Biochemist: The target is an S1 motif domain-containing protein from Bacteroidota: MDLQVGDKVKLIIERETPLGYNVLIEGEIEGLLYRSDVFSEMEEGMEGIGFIKNIREDGKIDVSLRPQGYLNVIDHDANIVLESLRESPDGYLLVTDKSAPETIRAQFNMSKKSYKKALGNLYKEKLINITSDRIELIN

The starting nanobody, numbered sequentially along its chain, is: QLQLVESGGGLVQAGGSMRLSCAASGSIIGLEMGWHRQAPGKQRELVAAIYNDRTRYDDSVKGRFTISRDNTKNTVYLQMNSLKVEDTAVYYCARIIRFPGVAFFYWGQGTQVTVSS

Folding the sequences together gives this model.
């Protein structure tokens, strides 16, 4: 198999290590998914799509969950919001881009400007829907 | 490690109904669960997902299929009504973890659903 940085590949999550997760690339080649590149715990046997991030001089392969050469899809603030949604029992939060700055700061410890930017980022990436009174996870 | 076992598949006439069950080996509380299907020669695609009380459906099944869960039995259900020949596929239960732009899945073994005309 001839892999290049940026290639879209199938991943199977293998053993967790101190650095992150060993993965199997296209069912054949070992790689590493760094813990800093994931926002949730993963389990051995999980499958998904990732991207070749780096092919090291010693032949080791690093992968990412983000397209390479692409700006970080979500920033720190967007990740905070996304994690809050994932932890919500109902899968939604009653805080929108129209909510008062005080509500936003109480919920997320961020400015309304930063919150609106975070929501825009998540919406663009098709991670949330925004209604008149709430934000909610989508597919 | 959570294990998922699907049941309830089989042969059904078009227009009929069928309920699939997915028994998990442990708690599904707080997890996003879903049903995907794979027809011969096609990619596996999402049919329905549930996280707590929130549900999502592929457009092709809206109004006909209902996903539900029973946390006390650690079981996820897919009620399929008004079945069409196009619904013929292997149906997989999955645990879903979402990341920006991608999702990861832990799959069950699958159960065949065949809809005859």
């Amino acid at each position: 198999m001839d892999l290049q940085v940026g290639d879209k590949v199938k991943l199977i999550i293998e053993r967790e290590t101190p650095l992150g997760y060993n993965v199997l690339i296209e069912g054949e080649i070992e790689g590493l998914l760094y813990r800093s590149d994931v926002f949730s715990e993963m389990e051995e046997g999980m499958e998904g799509i990732g991207f070749i991030k780096n092919i090291r001089e010693d032949g080791k392969i690093d992968v990412s969950l983000r397209p390479q050469g692409y700006l970080n899809v979500i920033d720190h603030d967007a990740n905070i919001v996304l994690e809050s949604l994932r932890e919500s029992p109902d899968g939604y939060l009653l805080v929108t881009d129209k909510s008062a700055p005080e509500t936003i700061r109480a919920q997320f410890n961020m400015s309304k400007k930063s919150y609106k930017k975070a929501l825009g980022n998540l919406y663009k990436e098709k991670l949330i829907n925004i209604t008149s009174d709430r934000i909610e996870l989508i597919n | 490690q959570l294990q998922l076992v699907e049941s309830g598949g089989g042969l059904v006439q078009a227009g009929g109904s069928m309920r699939l069950s997915c028994a998990a080996s442990g708690s599904i509380i707080g997890l996003e669960m879903g049903w995907h299907r794979q027809a011969p020669g096609k990619q596996r695609e999402l049919v329905a997902a549930i996280y707590n009380d929130r549900t999502r459906y592929d457009d092709s099944v809206k109004g006909r299929f209902t996903i539900s869960r029973d946390n006390t039995k650690n079981t996820v259900y897919l009620q399929m009504n008004s079945l069409k020949v196009e619904d013929t596929a292997v149906y997989y239960c999955a645990r879903i973890i979402r990341f920006p732009g991608v999702a990861f899945f832990y799959w069950g073994q699958g159960t065949q659903v065949t809809v005859s005309s």

Structural biologist: The structures and binding effects here may be plausible, but all are computed rather than measured.

Biochemist: Does changing the binder's arginine 95 to lysine raise, lower or preserve binding?

Structural biologist: It is predicted to preserve it. Either residue at this CDR3 position forms a salt bridge with target Glu43, though lysine loses the contact with target Met46. The positive charge may be what counts. The starting design remains the running best.

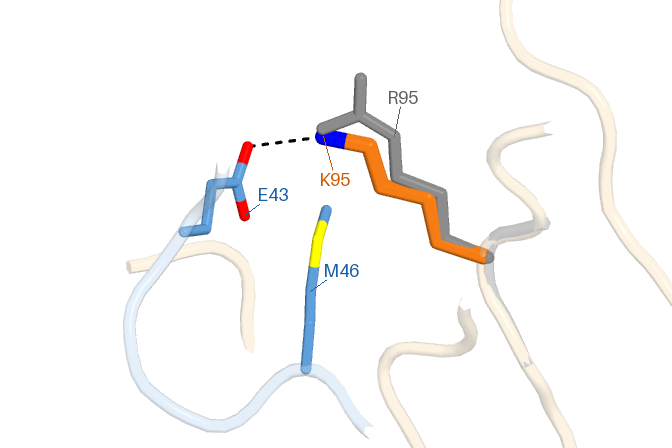
Arginine 95 to lysine near target Glu43 and Met46, with the old side chain gray, the new one orange and target residues blue. Only one of the repeated predictions is pictured each time, with dashes for its possible hydrogen bonds; the text counts only contacts that most of the models share.

Biochemist: Is isoleucine 97 to aspartate an upgrade or a downgrade?

Structural biologist: Neither; it is modelled as a sideways move and is not kept. Both side chains lie against target Met46 from CDR3. Elsewhere, binder Leu46 gains contact with target Asn139, while binder Phe99 loses target Val38.

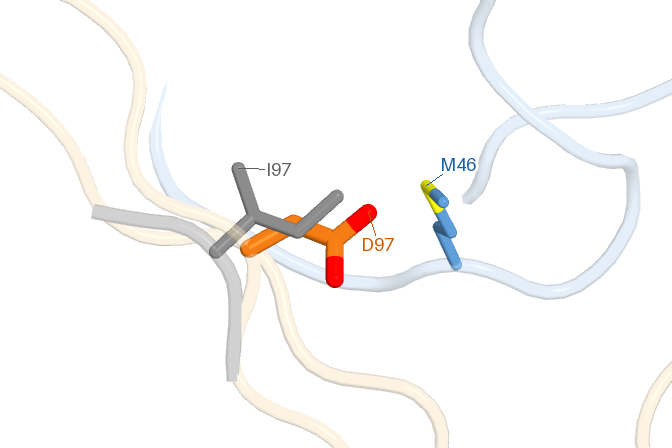
Isoleucine 97 to aspartate, beside target Met46.

Biochemist: How does phenylalanine 104 to isoleucine affect affinity?

Structural biologist: It is predicted to lower it sharply. This CDR3 ring nestles among target Leu11, Ile13, Met42, Leu65 and the strand from Met46 to Ile49. The variant cannot be placed reliably on the target. A smaller, branched side chain presumably fills this largely hydrophobic pocket poorly, and Phe104 stays.

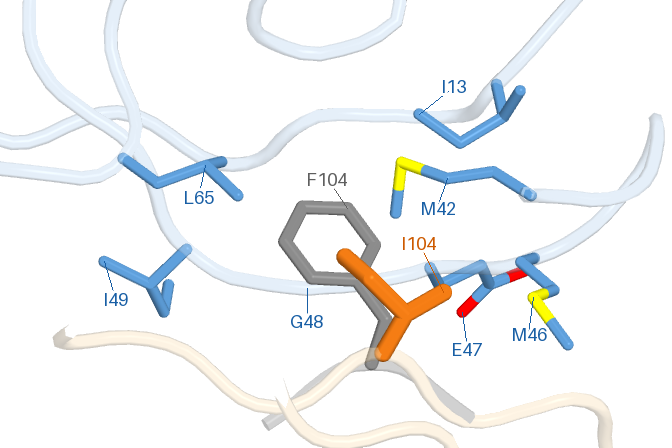
Phenylalanine 104 to isoleucine, overlaid on the earlier pose near target Ile13, Met42, Met46 and Leu65.

Biochemist: Does phenylalanine 99 to threonine strengthen, weaken or preserve binding?

Structural biologist: It weakens predicted binding and is dropped. Phe99, in CDR3, rests against target Val38, Met42 and Leu65. Threonine may be too short to replace those contacts, but there is no dependable pose to confirm that.

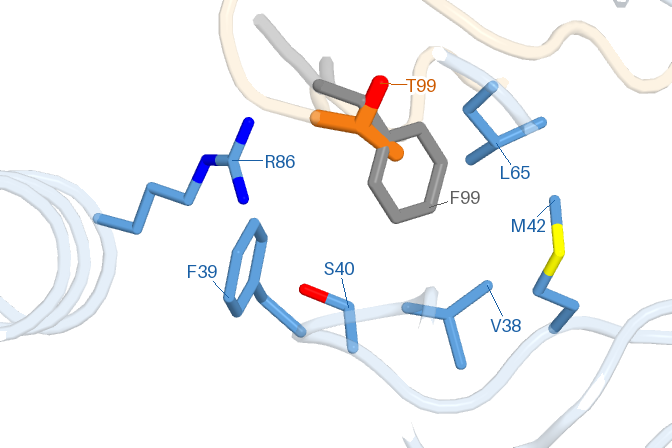
Phenylalanine 99 to threonine, overlaid on the earlier pose near target Val38, Met42 and Leu65.

Biochemist: Is phenylalanine 99 to leucine a step up or down?

Structural biologist: A predicted step down, also dropped. The binding geometry is again uncertain, but hydrophobic character alone seems insufficient to stand in for the ring.

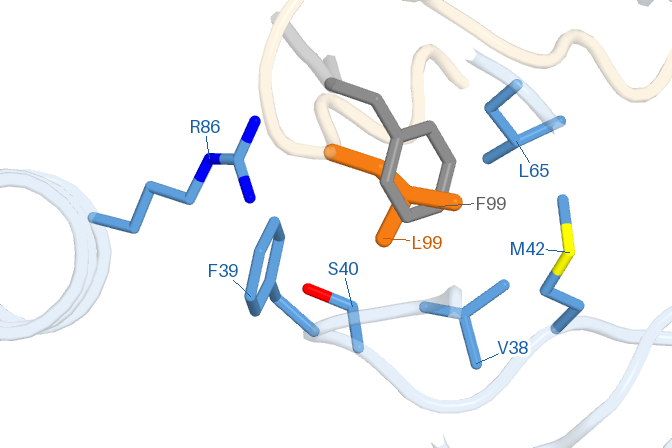
Phenylalanine 99 to leucine, overlaid on the earlier pose near target Val38, Met42 and Leu65.

Biochemist: What does phenylalanine 99 to glutamine do to affinity?

Structural biologist: It is expected to raise it, making this the running best. The binder shifts, and glutamine hydrogen-bonds to the backbone of target Phe39 and Ser40 while lying against Ser40, Met42 and Leu65. Binder Arg98 also gains a backbone hydrogen bond to target Ser40. Glutamine apparently offers both the length to pack and an amide that can pair with exposed backbone.

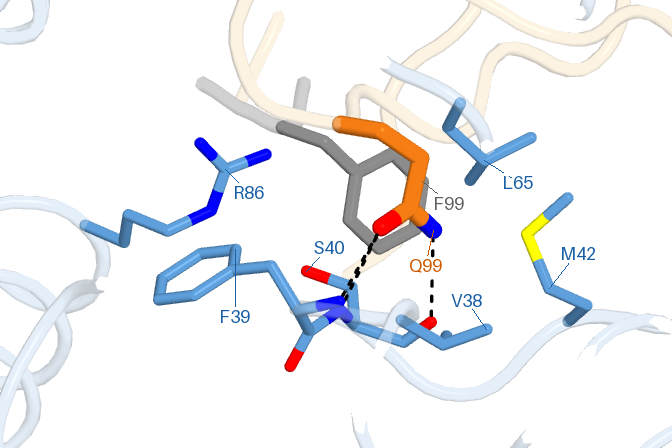
Phenylalanine 99 to glutamine, with target Phe39, Ser40, Met42 and Leu65.

Biochemist: Does arginine 56 to isoleucine raise, lower or preserve binding?

Structural biologist: It preserves it in the predictions, so the running best stands. This CDR2 arginine has no lasting contact with the target. Isoleucine reaches target Ile138 and the pose shifts, without evident benefit.

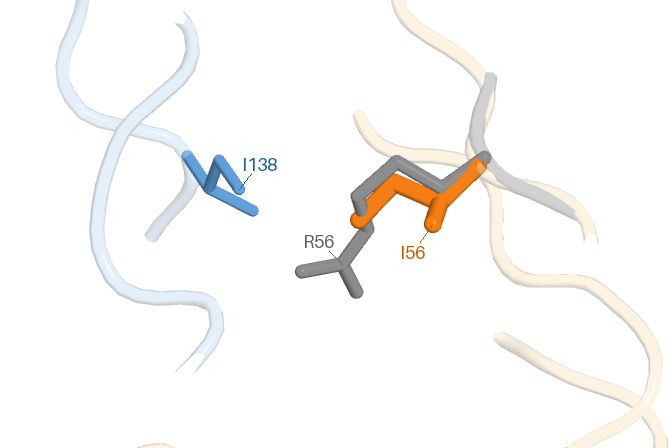
Arginine 56 to isoleucine, beside target Ile138.

Biochemist: Is arginine 56 to threonine with phenylalanine 104 to asparagine an upgrade or a downgrade?

Structural biologist: A large predicted downgrade, and neither change is kept. No trustworthy pose emerges. The changes are not separated, but Arg56 has no stable contact to lose, whereas asparagine puts a small polar group in place of the pocket-filling ring. Position 104 is the likelier cause.

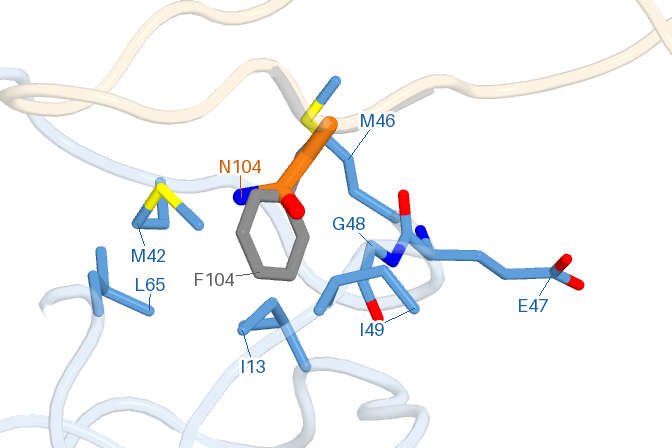
Phenylalanine 104 to asparagine, overlaid on the earlier pose near target Ile13, Met42, Met46 and Leu65.

Biochemist: How do tyrosine 51 to arginine and glycine 101 to alanine together affect affinity?

Structural biologist: They are predicted to raise it greatly, and both enter the running best. Neither old residue engages the target consistently. Now Arg51, in CDR2, forms a salt bridge with Glu83 on a target helix, and Ala101, in CDR3, meets target Arg66. Binder Val102 also gains contact with target Leu65. Charge pairing could help, as could alanine's methyl group and stiffer backbone; this variant alone cannot divide the credit.

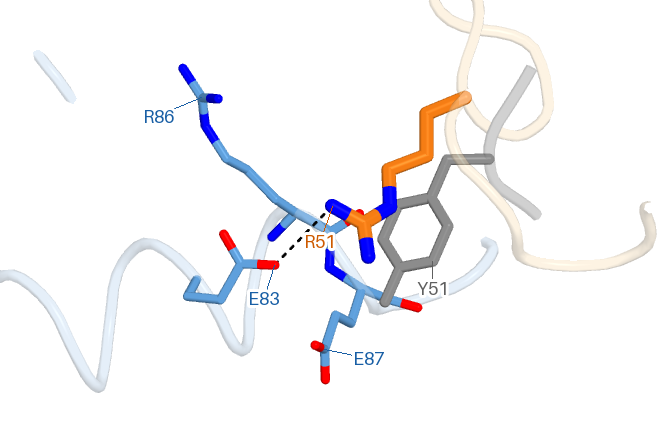
Tyrosine 51 to arginine, with target Glu83, Arg86 and Glu87.

Biochemist: Does phenylalanine 105 to tyrosine increase, reduce or maintain binding?

Structural biologist: It maintains computed binding and is not adopted. Either residue at this CDR3 position bonds to target Glu47 backbone to backbone, which may be why an added hydroxyl matters little.

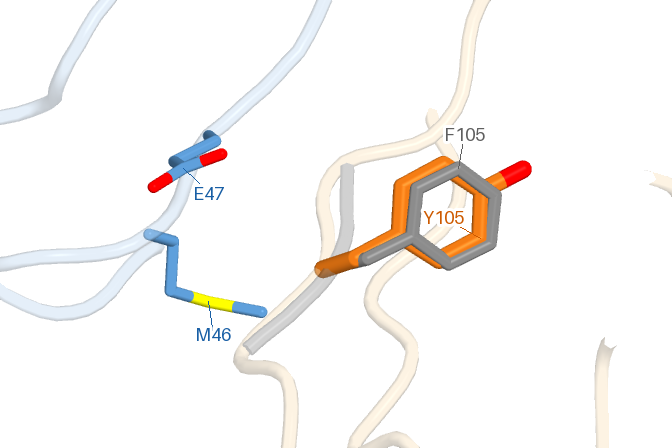
Phenylalanine 105 to tyrosine, beside target Met46 and Glu47.

Biochemist: Is asparagine 52 to serine a step up or down?

Structural biologist: Neither, by prediction, so Asn52 stays. In CDR2, asparagine only grazes target Glu87 and serine only brushes target Pro89, so little seems at stake.

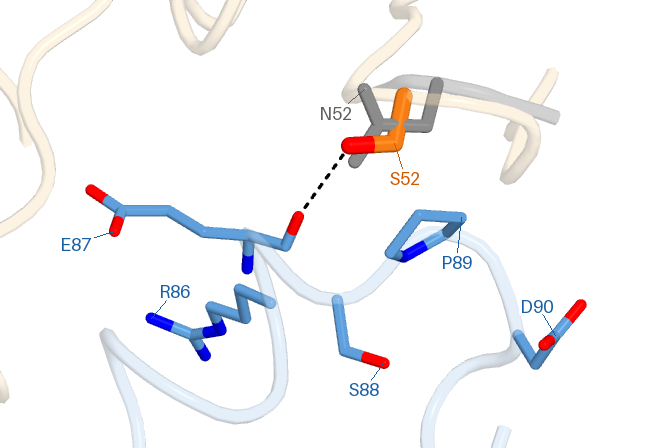
Asparagine 52 to serine, near target Glu87 and Pro89.

Biochemist: How does isoleucine 97 to valine change affinity?

Structural biologist: It is expected to raise it, and this becomes the running best. Valine keeps target Met42 and Met46 and trades Glu43 for Ser40. Binder Arg95, Arg98 and Tyr106 gain contacts with target Met46, Arg86 and Gly45, respectively. A smaller side chain that remains nonpolar, unlike the earlier aspartate, may let CDR3 settle more snugly.

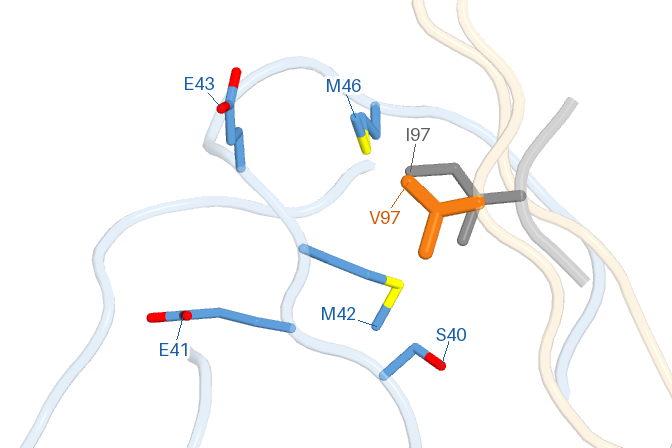
Isoleucine 97 to valine, with target Ser40, Met42, Glu43 and Met46.

Biochemist: Does glutamine 99 to alanine raise, lower or preserve binding?

Structural biologist: It lowers predicted binding severely, so Gln99 stays. Alanine touches target Phe39 but cannot make the amide's hydrogen bonds. Binder Val97 loses target Ser40 and Met42, and binder Arg98 loses its bond to Ser40. New contacts farther along CDR3, with target Pro67, Phe51 and Ile49, apparently cannot compensate.

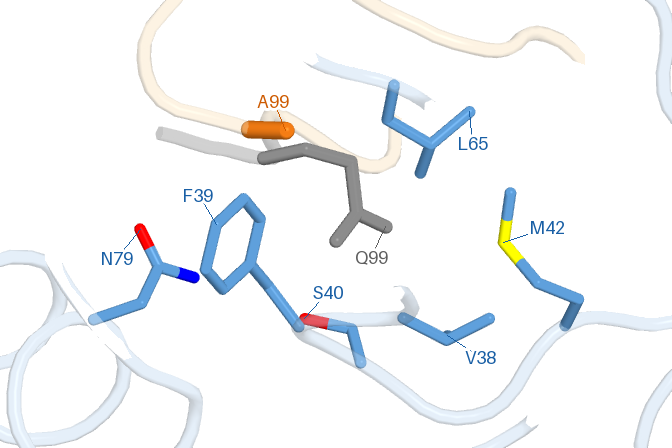
Glutamine 99 to alanine, with target Phe39, Ser40, Met42 and Leu65.

Biochemist: Is arginine 51 to tyrosine with arginine 54 to glycine an upgrade or a downgrade?

Structural biologist: A predicted sideways move, not carried forward. In the running best, Arg51 now hydrogen-bonds to the backbone of target Arg86 and leans on Arg86 and Glu87; tyrosine retains only Glu87. Binder Arg54 rests against target Gly91 and Leu137, while glycine merely skims Glu87 and Pro89. These CDR2 contacts appear to contribute little.

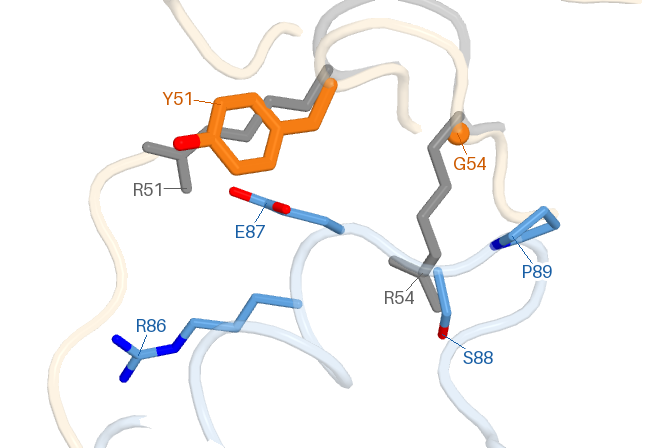
Arginine 51 to tyrosine and arginine 54 to glycine, near target Arg86, Glu87 and Pro89.

Biochemist: What do arginine 98 to threonine and glutamine 99 to valine do to affinity?

Structural biologist: They are predicted to lower it greatly, and both are dropped. Position 98 still touches target Arg86, but its backbone hydrogen bond moves there from Ser40. Val99 contacts target Leu65 without bonding to Phe39 or Ser40, and binder Val97 also loses Ser40. Losing the amide could explain this, as with alanine, though threonine may contribute.

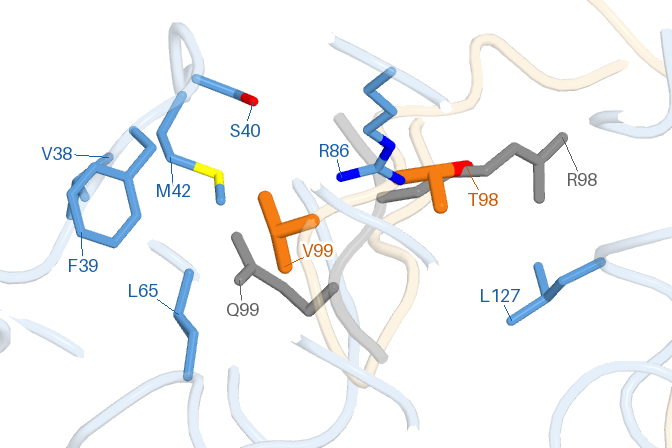
Arginine 98 to threonine and glutamine 99 to valine, with target Phe39, Ser40, Leu65 and Arg86.

Biochemist: Does arginine 51 to tyrosine alone strengthen, weaken or preserve binding?

Structural biologist: It preserves modelled binding, leaving the running best unchanged. Tyrosine gives up the contacts with target Arg86 and Glu87, and binder Asn52 loses target Pro89. That suggests the earlier paired gain owes more to Ala101 than to Arg51, although Val97 is now present too.

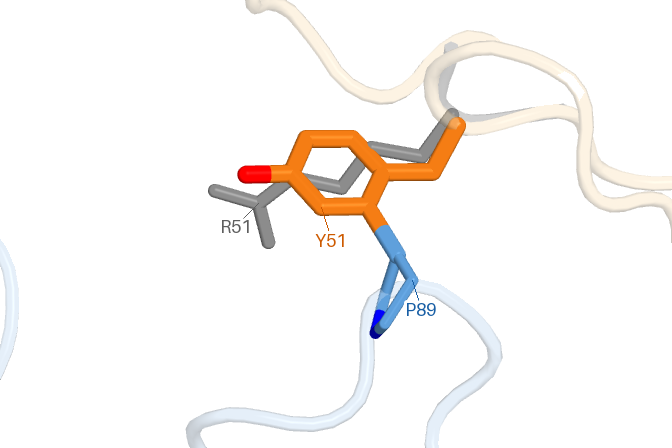
Arginine 51 to tyrosine, with target Pro89.

Biochemist: Which design is best overall?

Structural biologist: The one combining tyrosine 51 to arginine, isoleucine 97 to valine, phenylalanine 99 to glutamine and glycine 101 to alanine. It is predicted to bind far better than the start, with a confidently modelled interface: QLQLVESGGGLVQAGGSMRLSCAASGSIIGLEMGWHRQAPGKQRELVAAIRNDRTRYDDSVKGRFTISRDNTKNTVYLQMNSLKVEDTAVYYCARIVRQPAVAFFYWGQGTQVTVSS

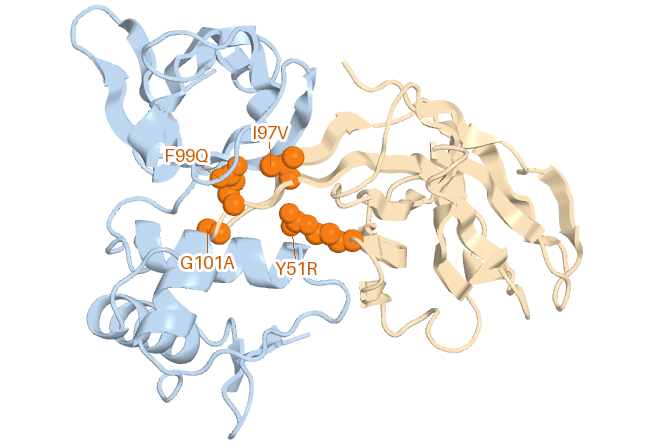
The final complex, with the target pale blue, the binder pale orange and side chains that differ from the start as orange spheres.

Biochemist: What does this target want from a binder?

Structural biologist: The predictions favor an interface carried by CDR3. They call for phenylalanine at 104 in the hydrophobic pocket, and glutamine at 99 to bond with the backbone of target Phe39 and Ser40. Small nonpolar residues suit the positions nearby: valine at 97 and probably alanine at 101. Arginine or lysine at 95 pairs with target Glu43, and either aromatic tried at 105 keeps the backbone bond to target Glu47.

The predictions argue against smaller aliphatic or polar replacements at 104, and against short or aliphatic side chains at 99. CDR2 tolerates the substitutions tried there on their own, but extra contacts from it bring no clear predicted gain.